# Minibinder against a DUF4303 domain-containing protein

The target is a DUF4303 domain-containing protein from Chitinophagaceae.

Target sequence: MESVAILSAAIETATRKAFAELADRCGGEQLYAFALYSDEDAITLCPSANTLEHLEAGGDKDDWAYYQFEPAEWKYEMEGAEKEFNQISAQLRHAAQKTVGTEKRSRQLRELAVSVLAKLKEEGFFNSLAKREVFLTWSVSDSDMDPEIIEPIIRLLNGPFYAQQYIDWMKTWD

Starting binder, the first incumbent: MSIEEFLEKKFRNFLEKVAELLEEIIEVIEEAEATGISLRDDDDDDDYDLQYRFRYLMSKLKIQIKHFKRILKKNLKR

Backbone model:
Amino acid sequence: MESVAILSAAIETATRKAFAELADRCGGEQLYAFALYSDEDAITLCPSANTLEHLEAGGDKDDWAYYQFEPAEWKYEMEGAEKEFNQISAQLRHAAQKTVGTEKRSRQLRELAVSVLAKLKEEGFFNSLAKREVFLTWSVSDSDMDPEIIEPIIRLLNGPFYAQQYIDWMKTWD
Amino acid sequence: MSIEEFLEKKFRNFLEKVAELLEEIIEVIEEAEATGISLRDDDDDDDYDLQYRFRYLMSKLKIQIKHFKRILKKNLKR
Repeated sequence: MESVAILSAAIETATRKAFAELADRCGGEQLYAFALYSDEDAITLCPSANTLEHLEAGGDKDDWAYYQFEPAEWKYEMEGAEKEFNQISAQLRHAAQKTVGTEKRSRQLRELAVSVLAKLKEEGFFNSLAKREVFLTWSVSDSDMDPEIIEPIIRLLNGPFYAQQYIDWMKTWD
Repeated sequence: MSIEEFLEKKFRNFLEKVAELLEEIIEVIEEAEATGISLRDDDDDDDYDLQYRFRYLMSKLKIQIKHFKRILKKNLKR
């Protein structure tokens, strides 16, 4: 209860700082994507971001959507507000020691991260700093690729341009 | 390009990425052994950067495997 509110505020503070640092650091490149990224055990939280220039340079035309939307392929992995995200991850590890299973903690972390991204999207925070629409997502290595979980998140966090492209990509997974 | 040539190209790219990740993972394991740091999810704040790097690399490996499996499934229809 109290720790949930503290964690939510910490995630928001770290996210604001990270994206602002990346918007400055990207040197005029078009920052089109940002994600909060975790692991299967929900003991880490980190930012990831990409630019159109990185996508164009490294993207395989045959797999464009993968490079466009997969945070593990992005230019700024684990960059931005590193101290703040390290502190959050330490809190997550501490909480994990007090719980036998990971499912509830993973769901809670996902919900908190998504709510922060949605709040900042509604404020226009990402778009104002990047001077364009920014694709927003939550990501975990293997466990959150269930379309029934991911599709509502993508539709919540994005306008129709990116949401439809992502959903079209999900349809190719089968 | 033929489907066989396409899949061979994709498989080679996959193997190259996996090899690079495995080299990095091995380096992390060797550093953990040399410094006595545990790579488990134990409470050890002094070890955070190495544990975080390990989990990050494992996550990337899983993503590469998932991506290649999707390429195979898409191109090996019945």

Every structure here is a model, and every effect on binding is a computed interface score rather than a laboratory result.

## The loop and the middle of helix 2

The first candidate combined D to N at position 41, in the loop, with H to F at position 67, on helix 2. It seems that this pair, placed in the incumbent, is unfavorable to predicted binding, so it was dropped. Binder D41 had sat against target I43, uncomfortably near the like-charged target D41; N41 instead made a backbone hydrogen bond to target R93. F67 kept H67's contacts with target D63 and Y66. These contacts do not explain the loss.

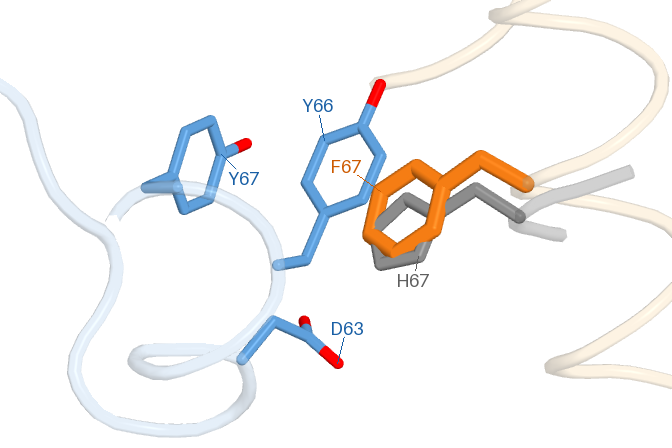
H to F at position 67, with the old side chain in gray, the new one in orange and target residues D63, Y66 and Y67 in blue. These views use one predicted model apiece and draw its polar contacts as dashes; some don't hold up in repeat predictions, and the text doesn't count them.

The next candidate carried Y to E at position 56, in the middle of helix 2. Modeling suggested that, upon this change, the binder lost a great deal of affinity, and the incumbent stood. Y56 had hydrogen-bonded to target E77 and lain against E77 and M78. With E56, no binding arrangement could be predicted with confidence. Probably the new negative charge was repelled by E77.

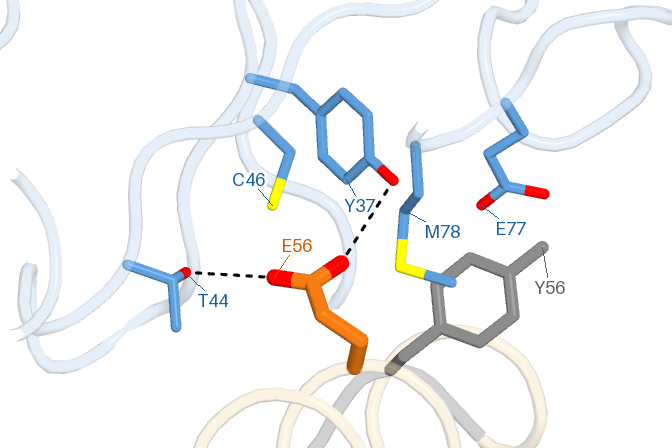
Y to E at position 56, with target residues Y37, T44, C46, E77 and M78.

Two glycines came next: D to G at position 49 and S to G at position 59, both on helix 2. The double variant was predicted to engage the target more strongly than the incumbent did, and it became the new incumbent. D49 had only grazed target N86, and S59 only Y37 and S141, so little contact was there to lose. Binder Y52 also gained contact with target S89. Why this amounted to a gain is unclear, since glycine usually loosens a helix.

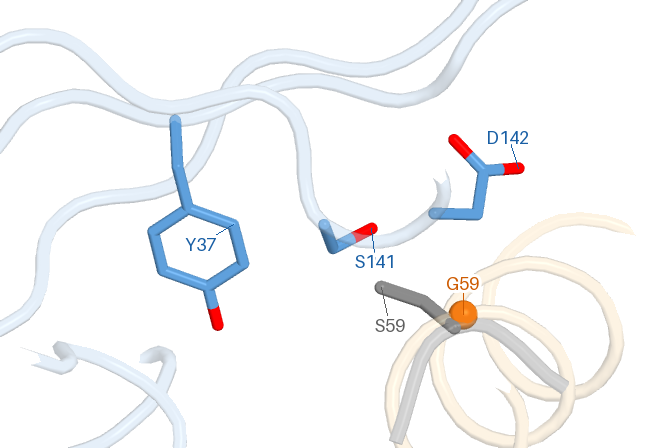
S to G at position 59, with target residues Y37, S141 and D142.

## Helix 2, from position 48 to position 67

The following candidate joined Y to I at position 48 with I to V at position 63. Once both changes are made, the predicted interaction with the target is strengthened, and both were carried forward. I48 gave up Y48's contact with target N86 and rested on A90 instead, plausibly a better match of nonpolar surfaces. V63 kept all of I63's neighbors: target Y66, E70, A72 and S141. Binder R55 also gained contact with target D39. The two changes were not tested apart.

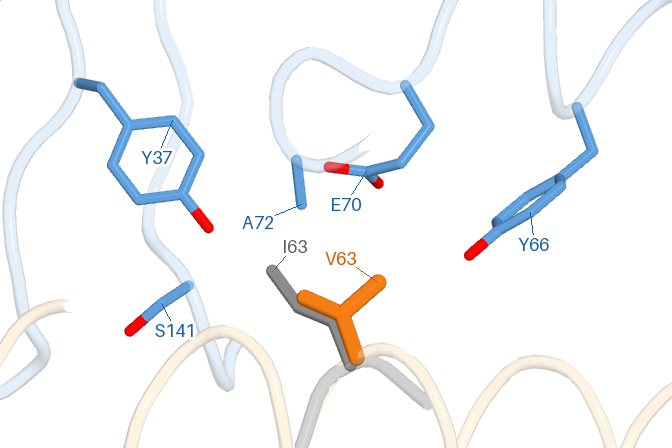
I to V at position 63, with target residues Y37, Y66, E70, A72 and S141.

Position 67 returned with H to V, alongside K to N at position 74. Scored the double variant; predicted verdict strongly detrimental, and the incumbent stayed. H67 had hydrogen-bonded to target D63 and rested on Y66, while K74 had no lasting contact. The model placed neither new residue reliably. Valine offers neither a polar group for D63 nor an aromatic face for Y66, which may be part of the reason.

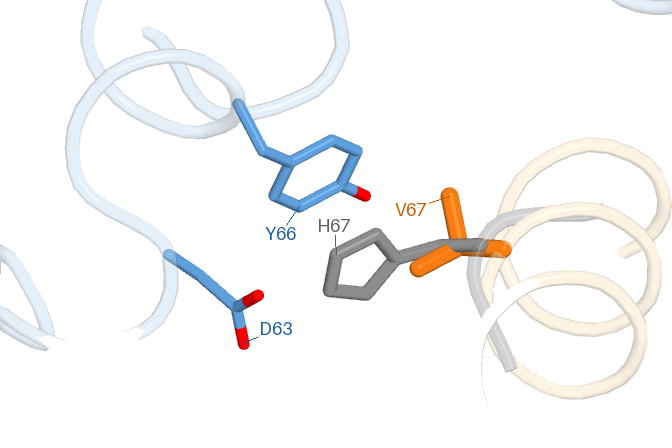
H to V at position 67, laid onto the earlier design's pose, with target residues D63 and Y66.

Another candidate paired Y to R at position 52 with V to P at position 63. Predicted affinity class for this pair: unaltered, so the incumbent was kept. Y52 had lain against target T44 and N86. R52 reached further, touching T44, C46, M78 and F85 and hydrogen-bonding to N86 and the backbone of L45. P63, however, lost V63's contacts with Y66 and S141, and binder R70 lost its salt bridge with target D144. Gains and losses may have offset each other.

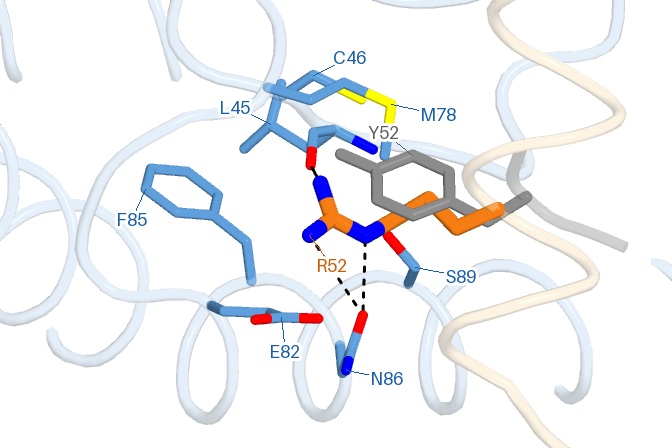
Y to R at position 52, with target residues L45, C46, M78, E82, F85, N86 and S89.

Position 52 was then changed alone, Y to N. It seems that this change, placed in the incumbent, is favorable to predicted binding, and N52 was carried forward. The tyrosine's contacts with target T44 and N86 gave way to hydrogen bonds with N86 and R93. A small polar side chain probably suits these two polar neighbors.

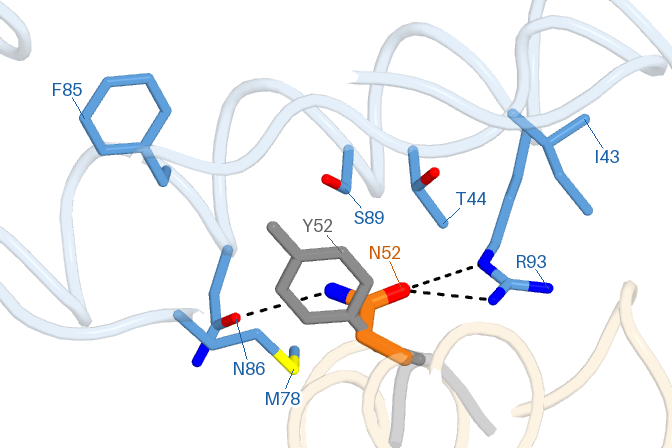
Y to N at position 52, with target residues I43, T44, M78, F85, N86, S89 and R93.

## Around target Y66 and the ends of helix 2

D to Y at position 43, in the loop, was tried with H to F at position 67. Modeling suggested that, upon these changes, the binder retained its affinity, and the incumbent was unchanged. D43 had no lasting contact; Y43 brushed target R93 and Q97. F67 stayed against Y66 and also met D63. Phenylalanine keeps an aromatic face toward Y66, which may be why it was tolerated here.

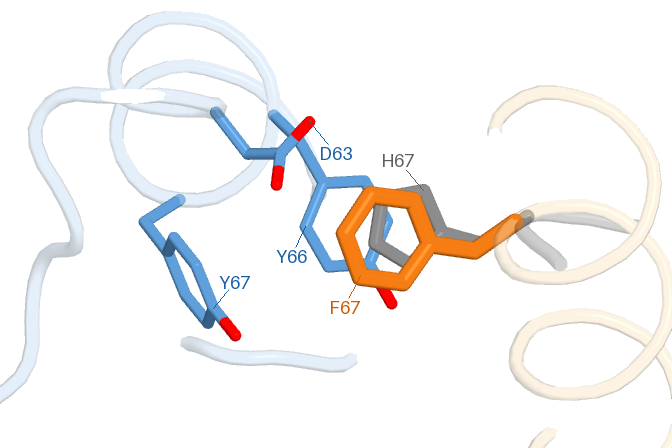
H to F at position 67, with target residues D63, Y66 and Y67.

Next came Q to N at position 64, on helix 2, and K to L at position 77, in the tail beyond it. The double variant was predicted to engage the target as strongly as the incumbent did, which therefore remained. Q64's hydrogen bonds to target Y66 and E73 shrank to light touches with the shorter N64, and K77's slight contact with D174 vanished. These interactions seem to contribute little.

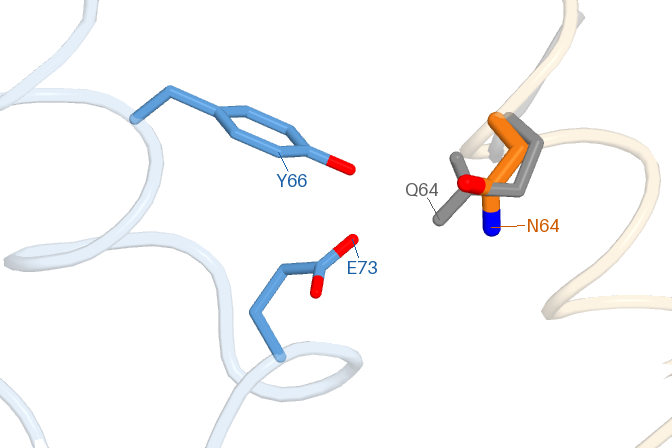
Q to N at position 64, with target residues Y66 and E73.

G to K at position 49 was a single change. Once it is made, the predicted interaction is preserved as in the incumbent, and G49 was retained. G49 had only skimmed target N86, whereas K49 formed a salt bridge with E82. The opposite charges match, but the pairing may cost about as much in lost water contacts as it returns.

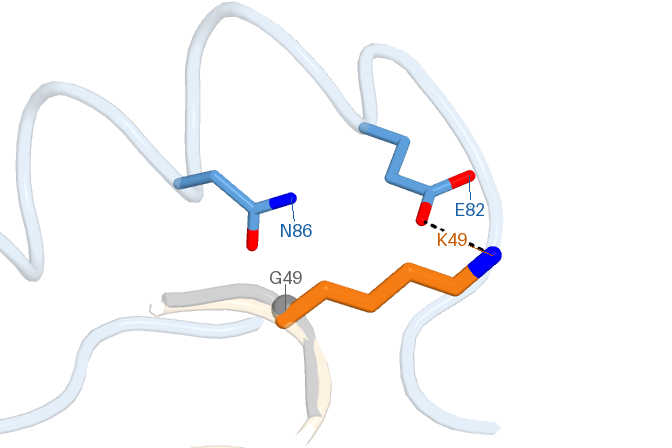
G to K at position 49, with target residues E82 and N86.

## The acidic loops and target R93

One candidate changed I to T at position 48 and K to A at position 66. Scored the double variant; predicted verdict detrimental, so neither change was kept. I48 had rested on target N86, A90 and R93, and T48 held none of them. K66 had paired with D144 and hydrogen-bonded to the backbone of S143; A66 only lay against S141 and D142. The binder also settled in a different pose. Losing nonpolar contact and a positive charge could both matter, but their shares cannot be separated.

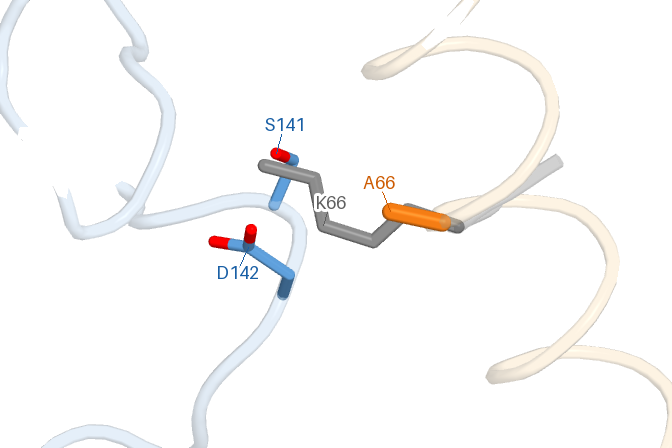
K to A at position 66, with the old binder laid onto the new pose and target residues S141 and D142.

H to L at position 67 was tested by itself. Predicted affinity class for this change: compromised, and H67 stayed. Both side chains rested on target Y66, but leucine is neither aromatic nor polar, a likely handicap. Elsewhere, binder K66 lost its hydrogen bond to the backbone of S143, and R70 its salt bridge with D144.

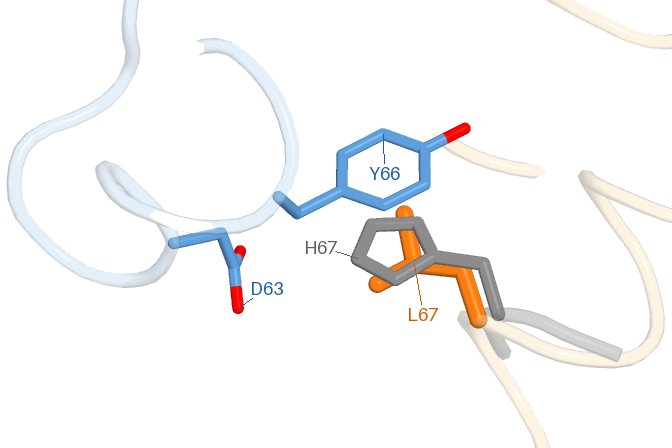
H to L at position 67, with target residues D63 and Y66.

R to T at position 55 was combined with H to N at position 67. It seems that this pair, placed in the incumbent, is highly unfavorable to predicted binding, and it was discarded. R55 had paired with target D39 and D41 and touched I43 and T44; T55 met only R93. N67 left Y66 for hydrogen bonds with Y37 and E77. The pose shifted, and binder K10, K62 and R70 each lost a salt bridge. An uncharged residue facing two aspartates is a probable contributor.

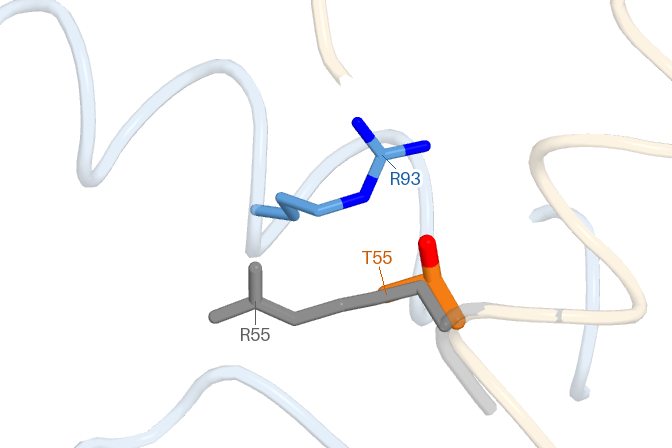
R to T at position 55, with the old binder laid onto the new pose and target residue R93.

R to A at position 55 came with K to R at position 66. Modeling suggested that, upon these changes, the binder lost much of its affinity, and the incumbent held. A55 merely grazed target R93. R66 took up salt bridges with D39, D41 and D142, but in a shifted pose in which binder F6 lost D62 and binder D41 lost I43. Since R66 kept its positive charge, the missing charge at position 55 is the likelier problem, though the pair leaves this unproven.

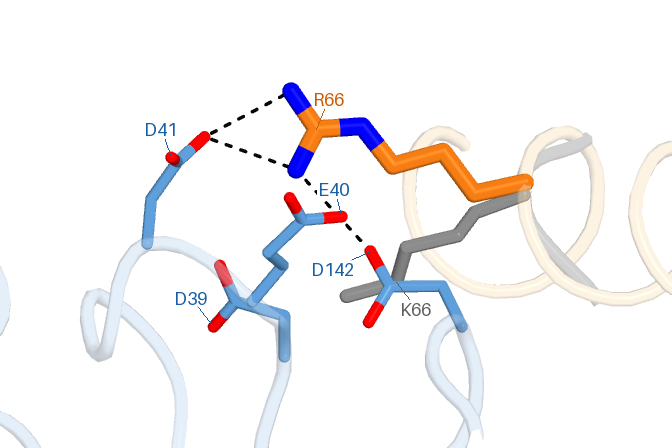
K to R at position 66, with the old binder laid onto the new pose and target residues D39, E40, D41 and D142.

D to N at position 41 was then tried alone. The variant was predicted to engage the target as strongly as the incumbent did, and D41 was kept. Both residues lay against target I43, but N41 lost the salt bridge and backbone hydrogen bond to R93. That charge pair therefore seems dispensable.

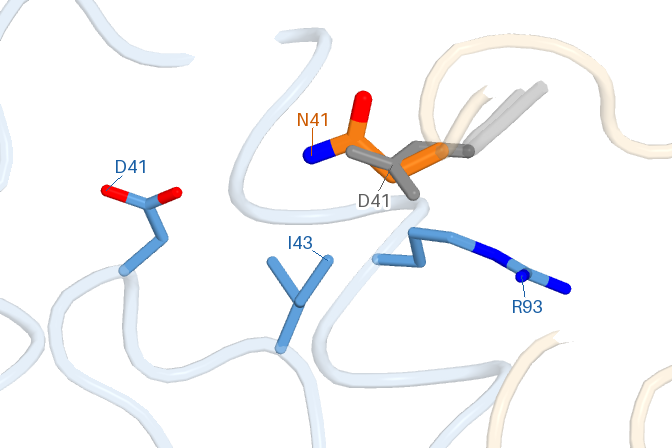
D to N at position 41, with target residues D41, I43 and R93.

F to V at position 6, on helix 1, was paired with R to K at position 55. Once both changes are made, the predicted interaction is preserved as in the incumbent, which was left as it was. V6 lost F6's contact with target D62. K55 kept the salt bridges with D39 and D41, which suggests that positive charge matters more here than arginine itself.

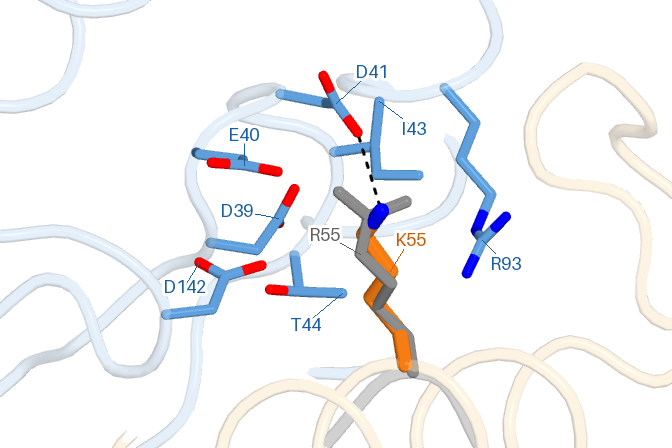
R to K at position 55, with target residues D39, E40, D41, I43, T44, R93 and D142.

## The resulting design

The last incumbent is the best design overall, predicted to bind far better than the start. It carries I48, G49, N52, G59 and V63.

Final binder: MSIEEFLEKKFRNFLEKVAELLEEIIEVIEEAEATGISLRDDDDDDDIGLQNRFRYLMGKLKVQIKHFKRILKKNLKR

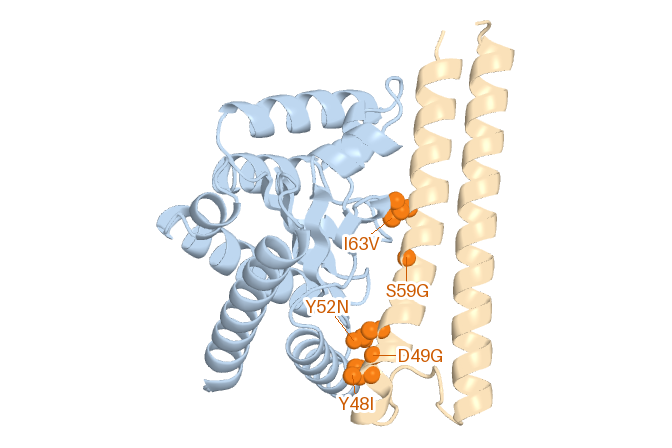
The whole final complex, with the target in pale blue, the binder in pale orange and the side chains that differ from the start as orange spheres.

## What this target wants from a binder

The predictions favor a positively charged binder face against the target's acidic loops. Position 55 is the clearest case: lysine was tolerated in place of arginine, while both uncharged replacements came with large losses, though always beside a second change. K66 probably plays a similar part near D144.

Position 56 favors tyrosine over a negative charge beside E77. Position 67 favors histidine next to Y66: leucine alone was worse, while phenylalanine gave mixed results in combinations. Position 52 favors a small polar residue near N86 and R93. Position 48 appears to suit a nonpolar side chain near A90, and position 63 a compact one, though neither was tested alone.

Positions 41 and 49 look forgiving, and an added salt bridge is no assurance of tighter predicted binding. The predictions advise most strongly against acid at position 56 and against giving up the positive charge at position 55.